Mutating an antibody Fv against a plasmid stabilization protein

Our target was a plasmid stabilization protein from the Microgenomates group.

Target sequence: MTYQIFYVESVLEDIQRLDNVTKKRLKKKIEIYIKNPLRYASKLISPSLGTYRWRIGNYRVVFDLKDKQVIILKIKHRREIYR

Starting Fv, with chains H: and L: each numbered sequentially and target residues left unprefixed: VH: EVKLHQSGAELVNPGASVKISCKAPGYTFTDLETEWVKQRPGHGLEWIGEIDPGDGKTNYNEKFKDKATFTADTSSNTAYMQLSSLTSDDSAVYYCAKPFVEYWGQGTTVTVSS VL: DIELTQSPSSMYASLGERVTITCKASQDVEYELNWFQQKPGKSPKTLIYHTDNLEDGVPSRFSGSGSGQDYSLIISSLEFEDMGIYYCLQFFDNPWTFGGGTKLELK

Predicted complex (target, then binder):
């Protein structure tokens, strides 16, 4: 199954603030996880934050899944994502 | 089903080192980290740490950071864990595993003799 | 480190019985908890991933539930092949930690 990935603008800005090693690791893992998005995801209880979350090292990637589209809503360090 | 294949049992002297191998199917080796787990009778399971074979990044449980060293060889699809300065407390079964999946190695028994 | 306390540490149960095993974490692990079965002399086998997702090939009598600090593994109707030791694992924070295990024996 092939999924399209979309990033909200605020996430693109947050990614630009990350160091190059972190950006490369996030990109690599997202490209792997998008092949089977729900396999690697926790379901979130708080709908205001999004529906699903991937864990990539110390980072959390919050996304919605609609049809064959993965919409990345938030990428934050685990200490920052809910505060 | 497809399983991770570990090297055979080791009987070693105190103070020595041992290197355990974990061969994965090529299609999954670089996609996911390789986890290392220690199991002793009566002590349950302990996470030693992980290596990402794609970029070599490692994360160690602080308890094991001076004991274990992880490496990976993408050409042979094999991850390695070296255990150094062995003592009787290091006698255990060691497993490799891939995270979030059913792939577990068969285990490698290390016995540190007197 | 996040401590996982499993209850009970051991139990006897009859065929067809509903079995519940609990895992209590020392802090919220936000659903990042798996369940494993291990039979004597064998590797662990994943049963449940991310709290309540059944691994492919695992019988539907197994289920998981929970949130926050409190998680459960349920076997709706015990089968002879379900004997073994059950572990929970949290991967919310490093180091990953396992519960102490629950030994399940046939009565």
């Amino acid at each position: 199954m092939t999924y399209q990935i979309f990033y909200v603008e605020s996430v693109l800005e947050d990614i630009q603030r990350l160091d190059n090693v972190t950006k490369k690791r996030l990109k690599k893992k997202i490209e792997i996880y998008i092949k089977n998005p729900l396999r690697y995801a926790s379901k979130l209880i708080s709908p205001s934050l999004g529906t699903y979350r991937w864990r990539i090292g110390n980072y959390r990637v919050v996304f919605d899944l609609k049809d064959k589209q993965v919409i990345i809503l938030k990428i934050k360090h685990r200490r920052e994502i809910y505060r | 089903e497809v399983k991770l294949h570990q090297s055979g049992a080791e009987l070693v002297n105190p103070g020595a080192s041992v290197k355990i191998s974990c061969k994965a199917p090529g299609y999954t080796f670089t996609d996911l980290e390789t986890e290392w787990v220690k199991q002793r009778p009566g002590h349950g399971l302990e996470w030693i740490g992980e290596i990402d074979p794609g970029d070599g990044k490692t994360n160690y449980n602080e308890k094991f950071k001076d004991k274990a060293t992880f490496t990976a060889d993408t050409s042979s699809n094999t991850a390695y864990m070296q255990l150094s300065s062995l003592t009787s407390d290091d006698s255990a079964v060691y497993y490799c595993a891939k995270p979030f999946v059913e792939y577990w190695g068969q285990g490698t028994t290390v016995t540190v003799s007197s | 480190d996040i401590e996982l306390t499993q209850s009970p540490s051991s139990m006897y149960a009859s065929l067809g019985e509903r079995v519940t095993i609990t895992c209590k974490a020392s802090q919220d692990v936000e659903y990042e908890l798996n369940w494993f079965q291990q039979k004597p002399g064998k590797s662990p086998k994943t049963l449940i991933y991310h709290t309540d997702n059944l691994e492919d090939g695992v019988p539907s009598r197994f289920s998981g539930s929970g949130s926050g600090q409190d998680y459960s593994l349920i076997i709706s109707s015990l089968e002879f092949e379900d004997m073994g030791i059950y572990y929970c694992l949290q991967f919310f924070d490093n180091p990953w930690t396992f519960g102490g295990g629950t030994k399940l024996e046939l009565k």

All the structures and outcomes here were computed, with binding judged from the predicted interface, and none was measured.

We began with H:K57R + L:D93A, which was predicted to bind worse than the starting design. H:K57 had rested against the target's R25, and L:D93 had formed a salt bridge with R78. Arginine keeps the positive charge, but alanine cannot pair with R78. The variant had no reliable placement on the target, so that loss was only a possible cause.

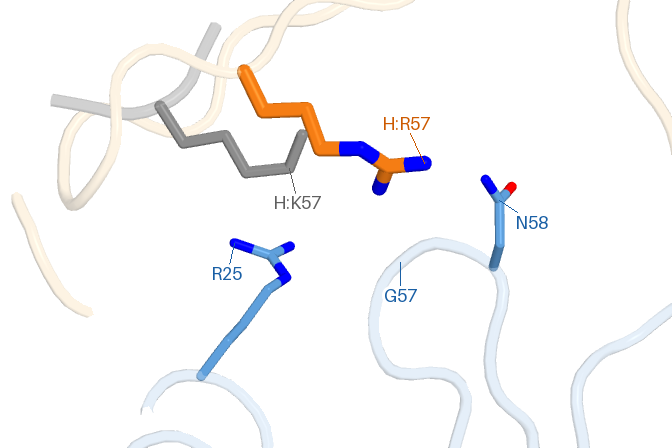
H:K57R near the target's R25, G57 and N58, with the old side chain gray, the new one orange and target residues blue. Only one of the repeated predictions is pictured each time, with dashes for its possible hydrogen bonds; the text follows the consensus of the predictions, so the two can differ.

With H:L32S + L:Y31F, computed binding went down. H:L32 had lain against Y40, and L:Y31 against I45. Serine offers an aromatic ring much less nonpolar surface than leucine does, while phenylalanine removes only a hydroxyl. The new contacts were too uncertain to read.

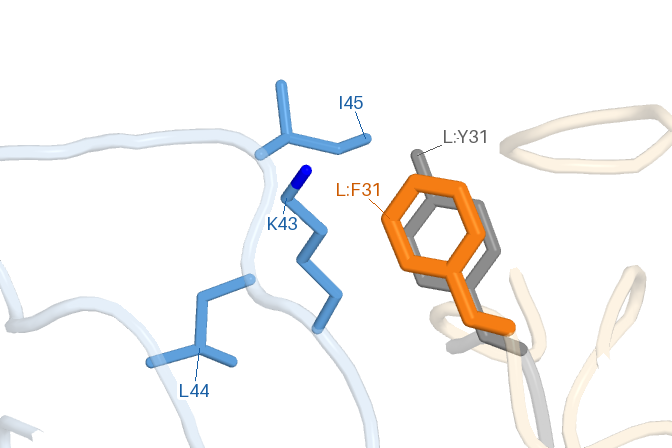
L:Y31F with target residues K43, L44 and I45.

H:T30W + L:Y49Q was predicted to diminish binding. H:T30 had made no lasting contact, whereas the framework residue L:Y49 had leaned on R39. Tryptophan added bulk and glutamine removed a ring, but without a trustworthy complex we could not tell which mattered.

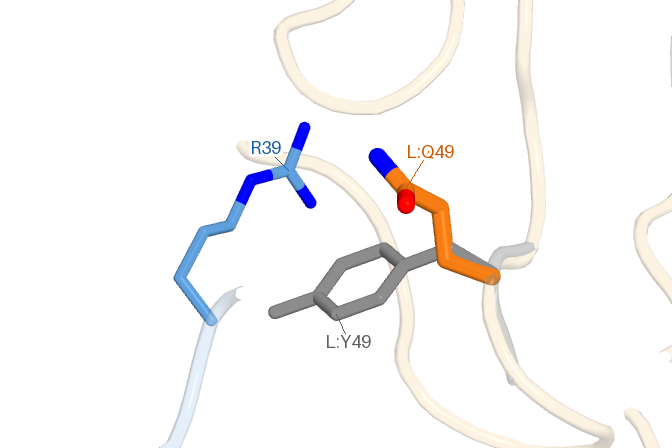
L:Y49Q beside the target's R39, laid onto the earlier design's pose.

For H:F100Y + L:Y49V, computed binding fell sharply. H:F100, in CDR-H3, had sat against Y40. An added hydroxyl can be costly if buried without a partner, and valine is too short to cover R39 as tyrosine had. Both ideas stayed conjecture, since the binding mode was unresolved.

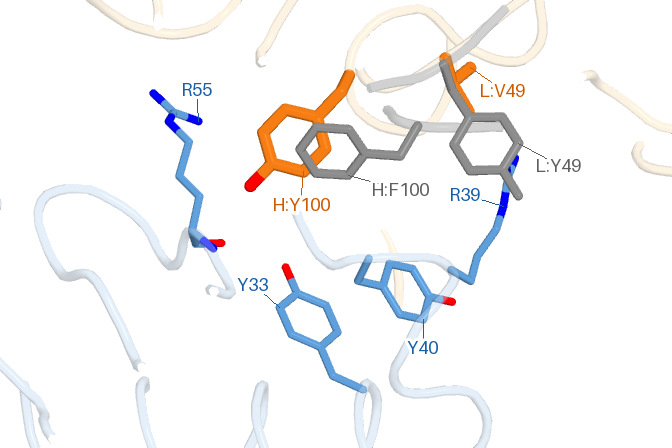
H:F100Y + L:Y49V with the target's Y33, R39, Y40 and R55, overlaid on the earlier pose.

L:Y49W + L:D93L was predicted to bind far worse. It enlarged the ring beside R39 and replaced the acidic partner of R78 with a hydrocarbon. Losing that charge pair may have contributed, though the variant could not be positioned with any certainty.

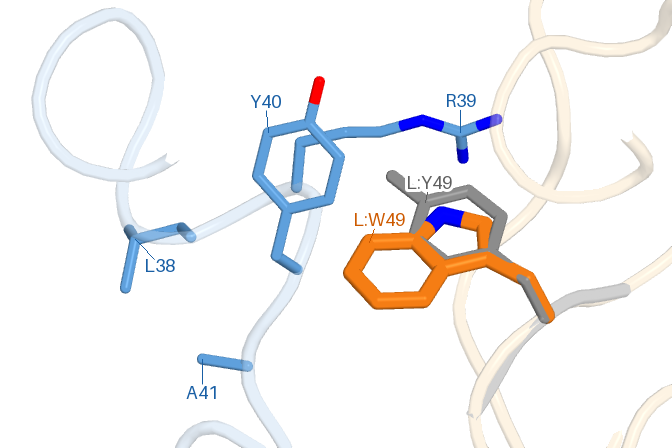
L:Y49W with the target's L38, R39, Y40 and A41, placed on the earlier pose.

Next came H:L32N + L:Y49N, and computed binding went down steeply. Small polar amides replaced the side chains that had covered the neighbors Y40 and R39. That plausibly thinned the packing there, but no dependable structure emerged to confirm it.

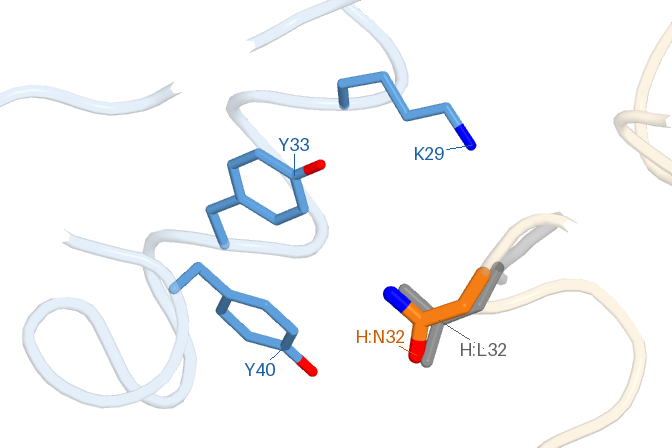
H:L32N with the target's K29, Y33 and Y40, superimposed on the earlier pose.

H:D55E + L:E55K was predicted to diminish binding greatly. H:D55 had only grazed R25 and K28, and glutamate preserved its charge. L:E55 had formed a salt bridge with R39, so lysine put like charges together. Repulsion was a reasonable suspect, although the variant's placement remained unclear.

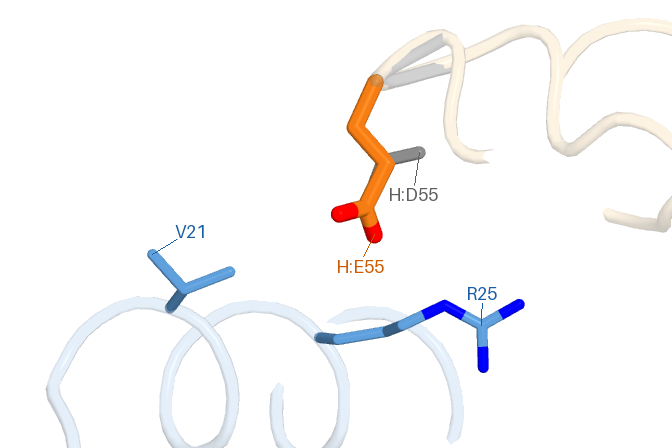
H:D55E near the target's V21 and R25, set on the earlier pose.

The design with H:D31N + L:Y31H was predicted to bind worse. H:D31 had made a backbone hydrogen bond to K29 and touched I32. Asparagine could keep both, but gives up a negative charge near a basic helix, and histidine offers I45 a smaller, more polar ring. We had no firm new contacts to check this against.

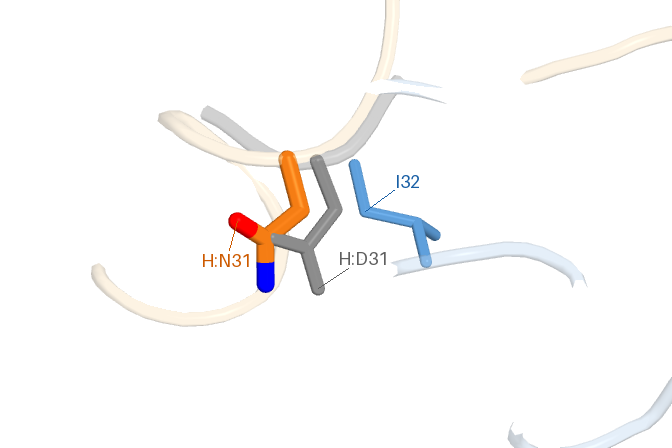
H:D31N beside the target's I32.

Computed binding dropped a long way with L:Y31F + L:D93S. Phenylalanine kept a ring for I45, while serine removed the charge facing R78. The larger fall than in the earlier L:Y31F design suggested that the accompanying mutation mattered, but neither complex was well defined.

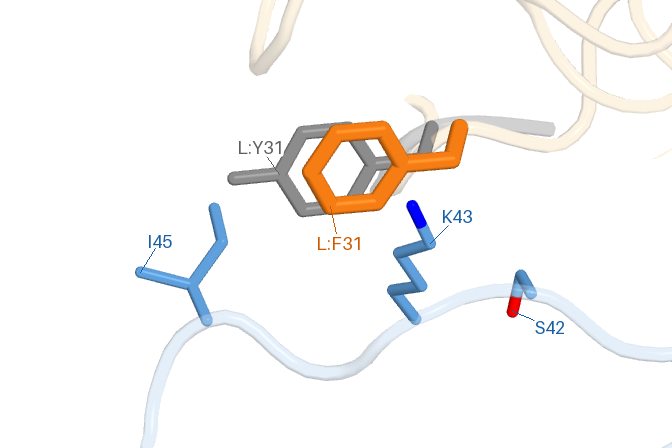
L:Y31F with target residues S42, K43 and I45.

L:Y31D + L:Y49E was predicted to bind much worse. Acids replaced the rings that had met I45 and R39. On so basic a surface that might sound attractive, yet a carboxylate pays to shed its water and needs a well-placed partner. Whether either found one was unknown, as the prediction did not settle on an arrangement.

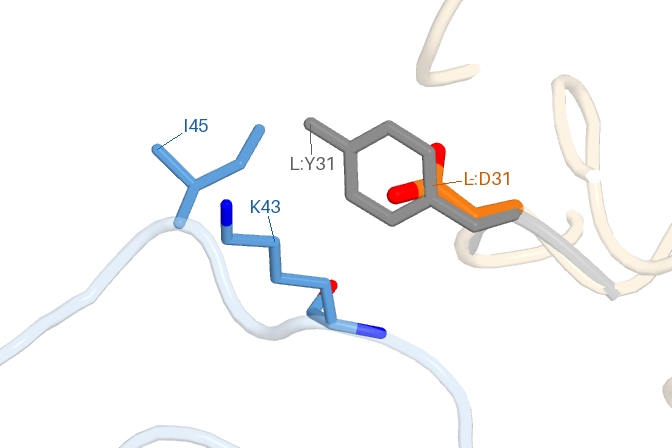
L:Y31D near the target's K43 and I45, laid onto the earlier pose.

With H:V101D + L:F91W, computed binding went down heavily. H:V101 had no persistent target contact, and L:F91 had hydrogen-bonded to R55 through its backbone, which tryptophan could also do. Those contacts did not explain the result, and the new ones were indeterminate. The starting design was still the running best.

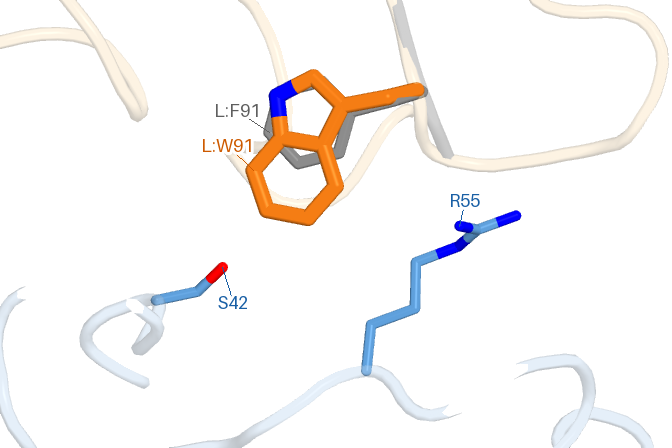
L:F91W with the target's S42 and R55, overlaid on the earlier pose.

L:Y31R + L:E32D was predicted to boost binding greatly, and it became the running best. Where the tyrosine had simply lain against I45, L:R31 kept that contact, made a backbone hydrogen bond to S42 and hydrogen-bonded to the backbone of K43. Arginine suits such a loop, with a long stem for packing and a tip that donates hydrogen bonds. The shorter L:D32 kept the salt bridge to R53, gave up the one to R55 and gained a hydrogen bond to S42. Nearby, L:E30 now touched Y82 and L:S67 touched I45. A closer hold on the S42 loop was the likely benefit, with the credit belonging to the pair.

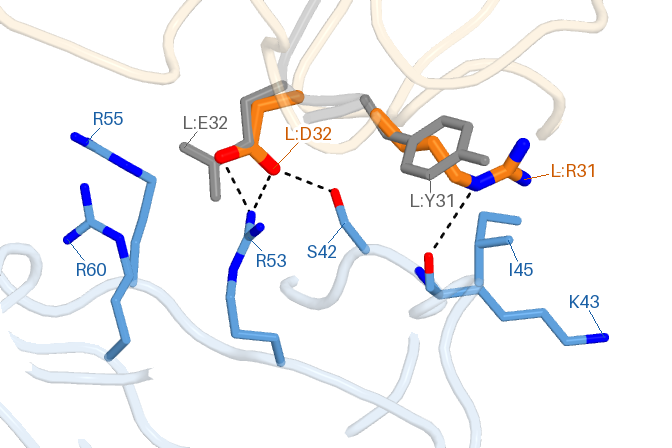
L:Y31R + L:E32D with the target's S42, K43, I45, R53, R55 and R60.

On that new background, H:Y103K + L:H50M was predicted to bind worse. H:Y103 had hydrogen-bonded to R39, and lysine made no stable contact. Methionine still packed against Y40 and A41, but lacked the hydrogen bonds L:H50 had made to S42 and the A41 backbone. L:R31 also lost its bond to S42. Packing alone, it seemed, could not replace these polar links.

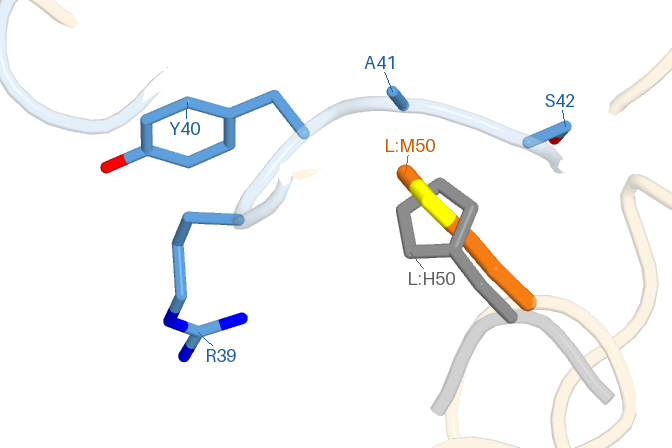
L:H50M with the target's R39, Y40, A41 and S42.

L:Y49L + L:D93Y lowered computed binding. Neither new residue engaged the target consistently, so the tyrosine's hydrogen bond and packing with R39 vanished, along with the salt bridge to R78. Elsewhere, L:D56 paired with R39, H:P99 met Y40 and L:F92 met R53, while the links from H:D52 to K28, H:K57 to R25 and L:E30 to Y82 were lost. The gains apparently did not cover the losses.

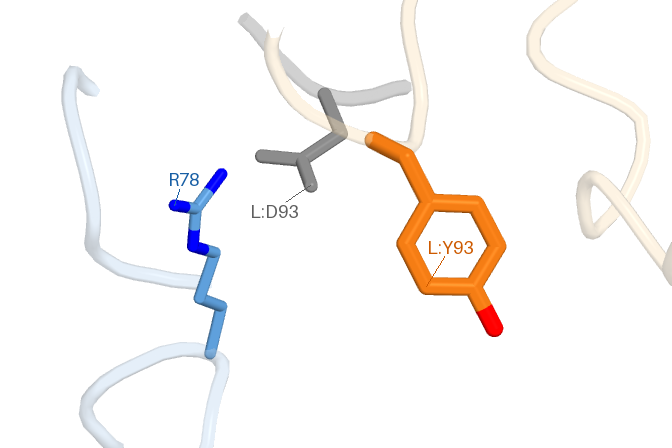
L:D93Y beside the target's R78.

For H:D31M + L:R31W, computed binding went far down. Methionine removed the acid near K29 and I32, and tryptophan replaced the arginine that had bonded to S42 and K43. A rigid ring would struggle to reproduce that reach, though the complex was too poorly defined to show it.

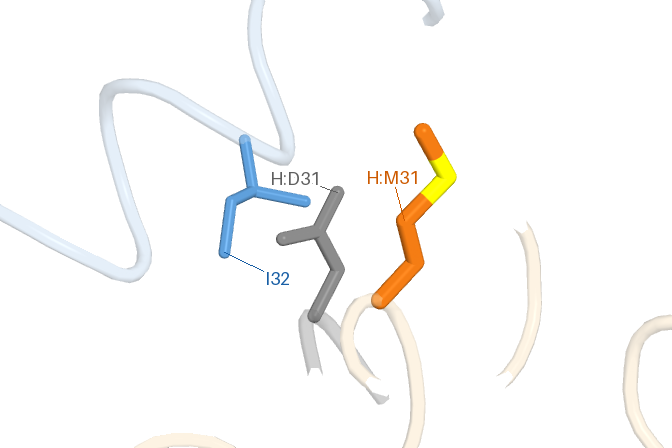
H:D31M beside the target's I32, placed on the earlier pose.

H:F100W + L:Y49A was predicted to bind better, and we carried it forward as the running best. In the previous best, H:F100 had packed against R55, and the larger tryptophan now spanned Y33, Y40 and R55. Its broad ring suits both aromatic neighbors and the flat end of an arginine. Alanine gave up the tyrosine's contacts with R39, and the links from H:D52 to K28, L:F92 to R60 and L:W96 to R55 also went. The wider packing probably outweighed these losses, although alanine may have helped by making room. The result also showed that a design could advance without L:Y49.

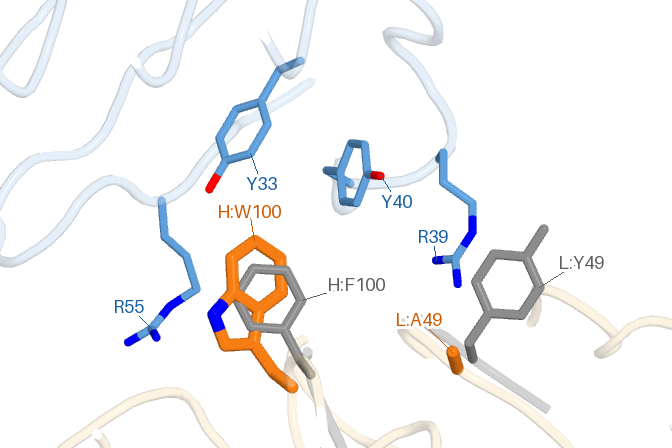
H:F100W + L:Y49A with the target's Y33, R39, Y40 and R55.

L:R31Y + L:D52E was predicted to bind far worse than this running best. The restored tyrosine lay against S42, K43 and L44, but without the arginine's hydrogen bonds or its contact with I45. L:E52 reached K43 to form a salt bridge that the aspartate had not made. A new charge pair was evidently no guarantee of improvement.

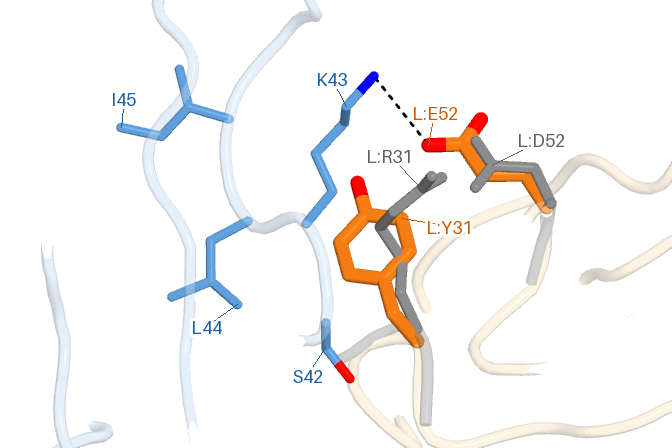
L:R31Y + L:D52E with the target's S42, K43, L44 and I45.

With L:D28G + L:R31Q, computed binding went down. Position L:28 had no regular target contact before or after. Glutamine still touched I45 but lost the hydrogen bonds to S42 and K43 and the packing on K43. That pointed to the missing arginine, though glycine may also have loosened CDR-L1.

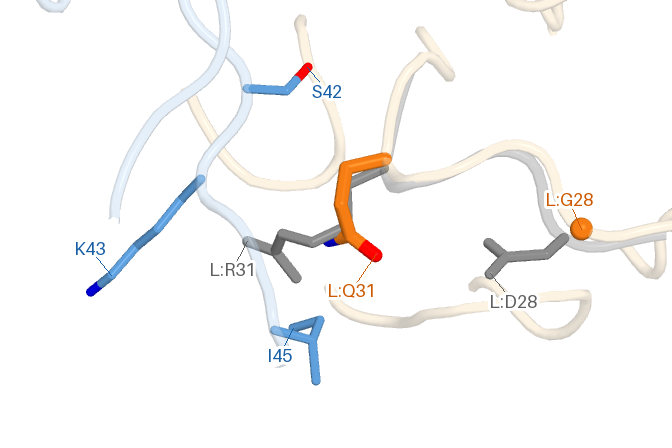
L:R31Q + L:D28G with the target's S42, K43 and I45.

The best design overall therefore carried H:F100W + L:Y31R + L:E32D + L:Y49A. It was predicted to bind far better than the start, with a confidently modelled interface.

Final sequence: VH: EVKLHQSGAELVNPGASVKISCKAPGYTFTDLETEWVKQRPGHGLEWIGEIDPGDGKTNYNEKFKDKATFTADTSSNTAYMQLSSLTSDDSAVYYCAKPWVEYWGQGTTVTVSS VL: DIELTQSPSSMYASLGERVTITCKASQDVERDLNWFQQKPGKSPKTLIAHTDNLEDGVPSRFSGSGSGQDYSLIISSLEFEDMGIYYCLQFFDNPWTFGGGTKLELK

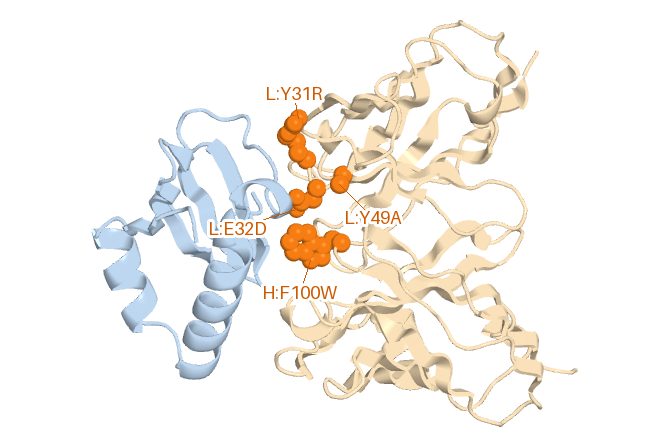
The whole final complex, with the target pale blue, the binder pale orange and side chains that differ from the start as orange spheres.

So what did this target want? The predictions favored acids placed against its basic residues: H:E33 and H:D52 at R25 and K29, H:D55 at R25, H:E102 at R39, L:E30 and L:D32 at R53, and L:D93 at R78. Along the loop from A41 to I45, they favored hydrogen-bonding side chains, namely arginine at L:31, aspartate at L:32 and histidine at L:50. Between Y33, Y40 and R55 they favored a large aromatic, tryptophan at H:100, accompanied by alanine at L:49, with H:L32 covering Y40 and H:Y103 holding R39.

The predictions argued against replacing L:R31, neutralizing L:D93, making H:L32 small and polar, putting lysine near R39, or swapping rings for acids merely because the target is basic. Since every mutation came with a partner, these preferences were inferred from pairs and remain to be tested singly.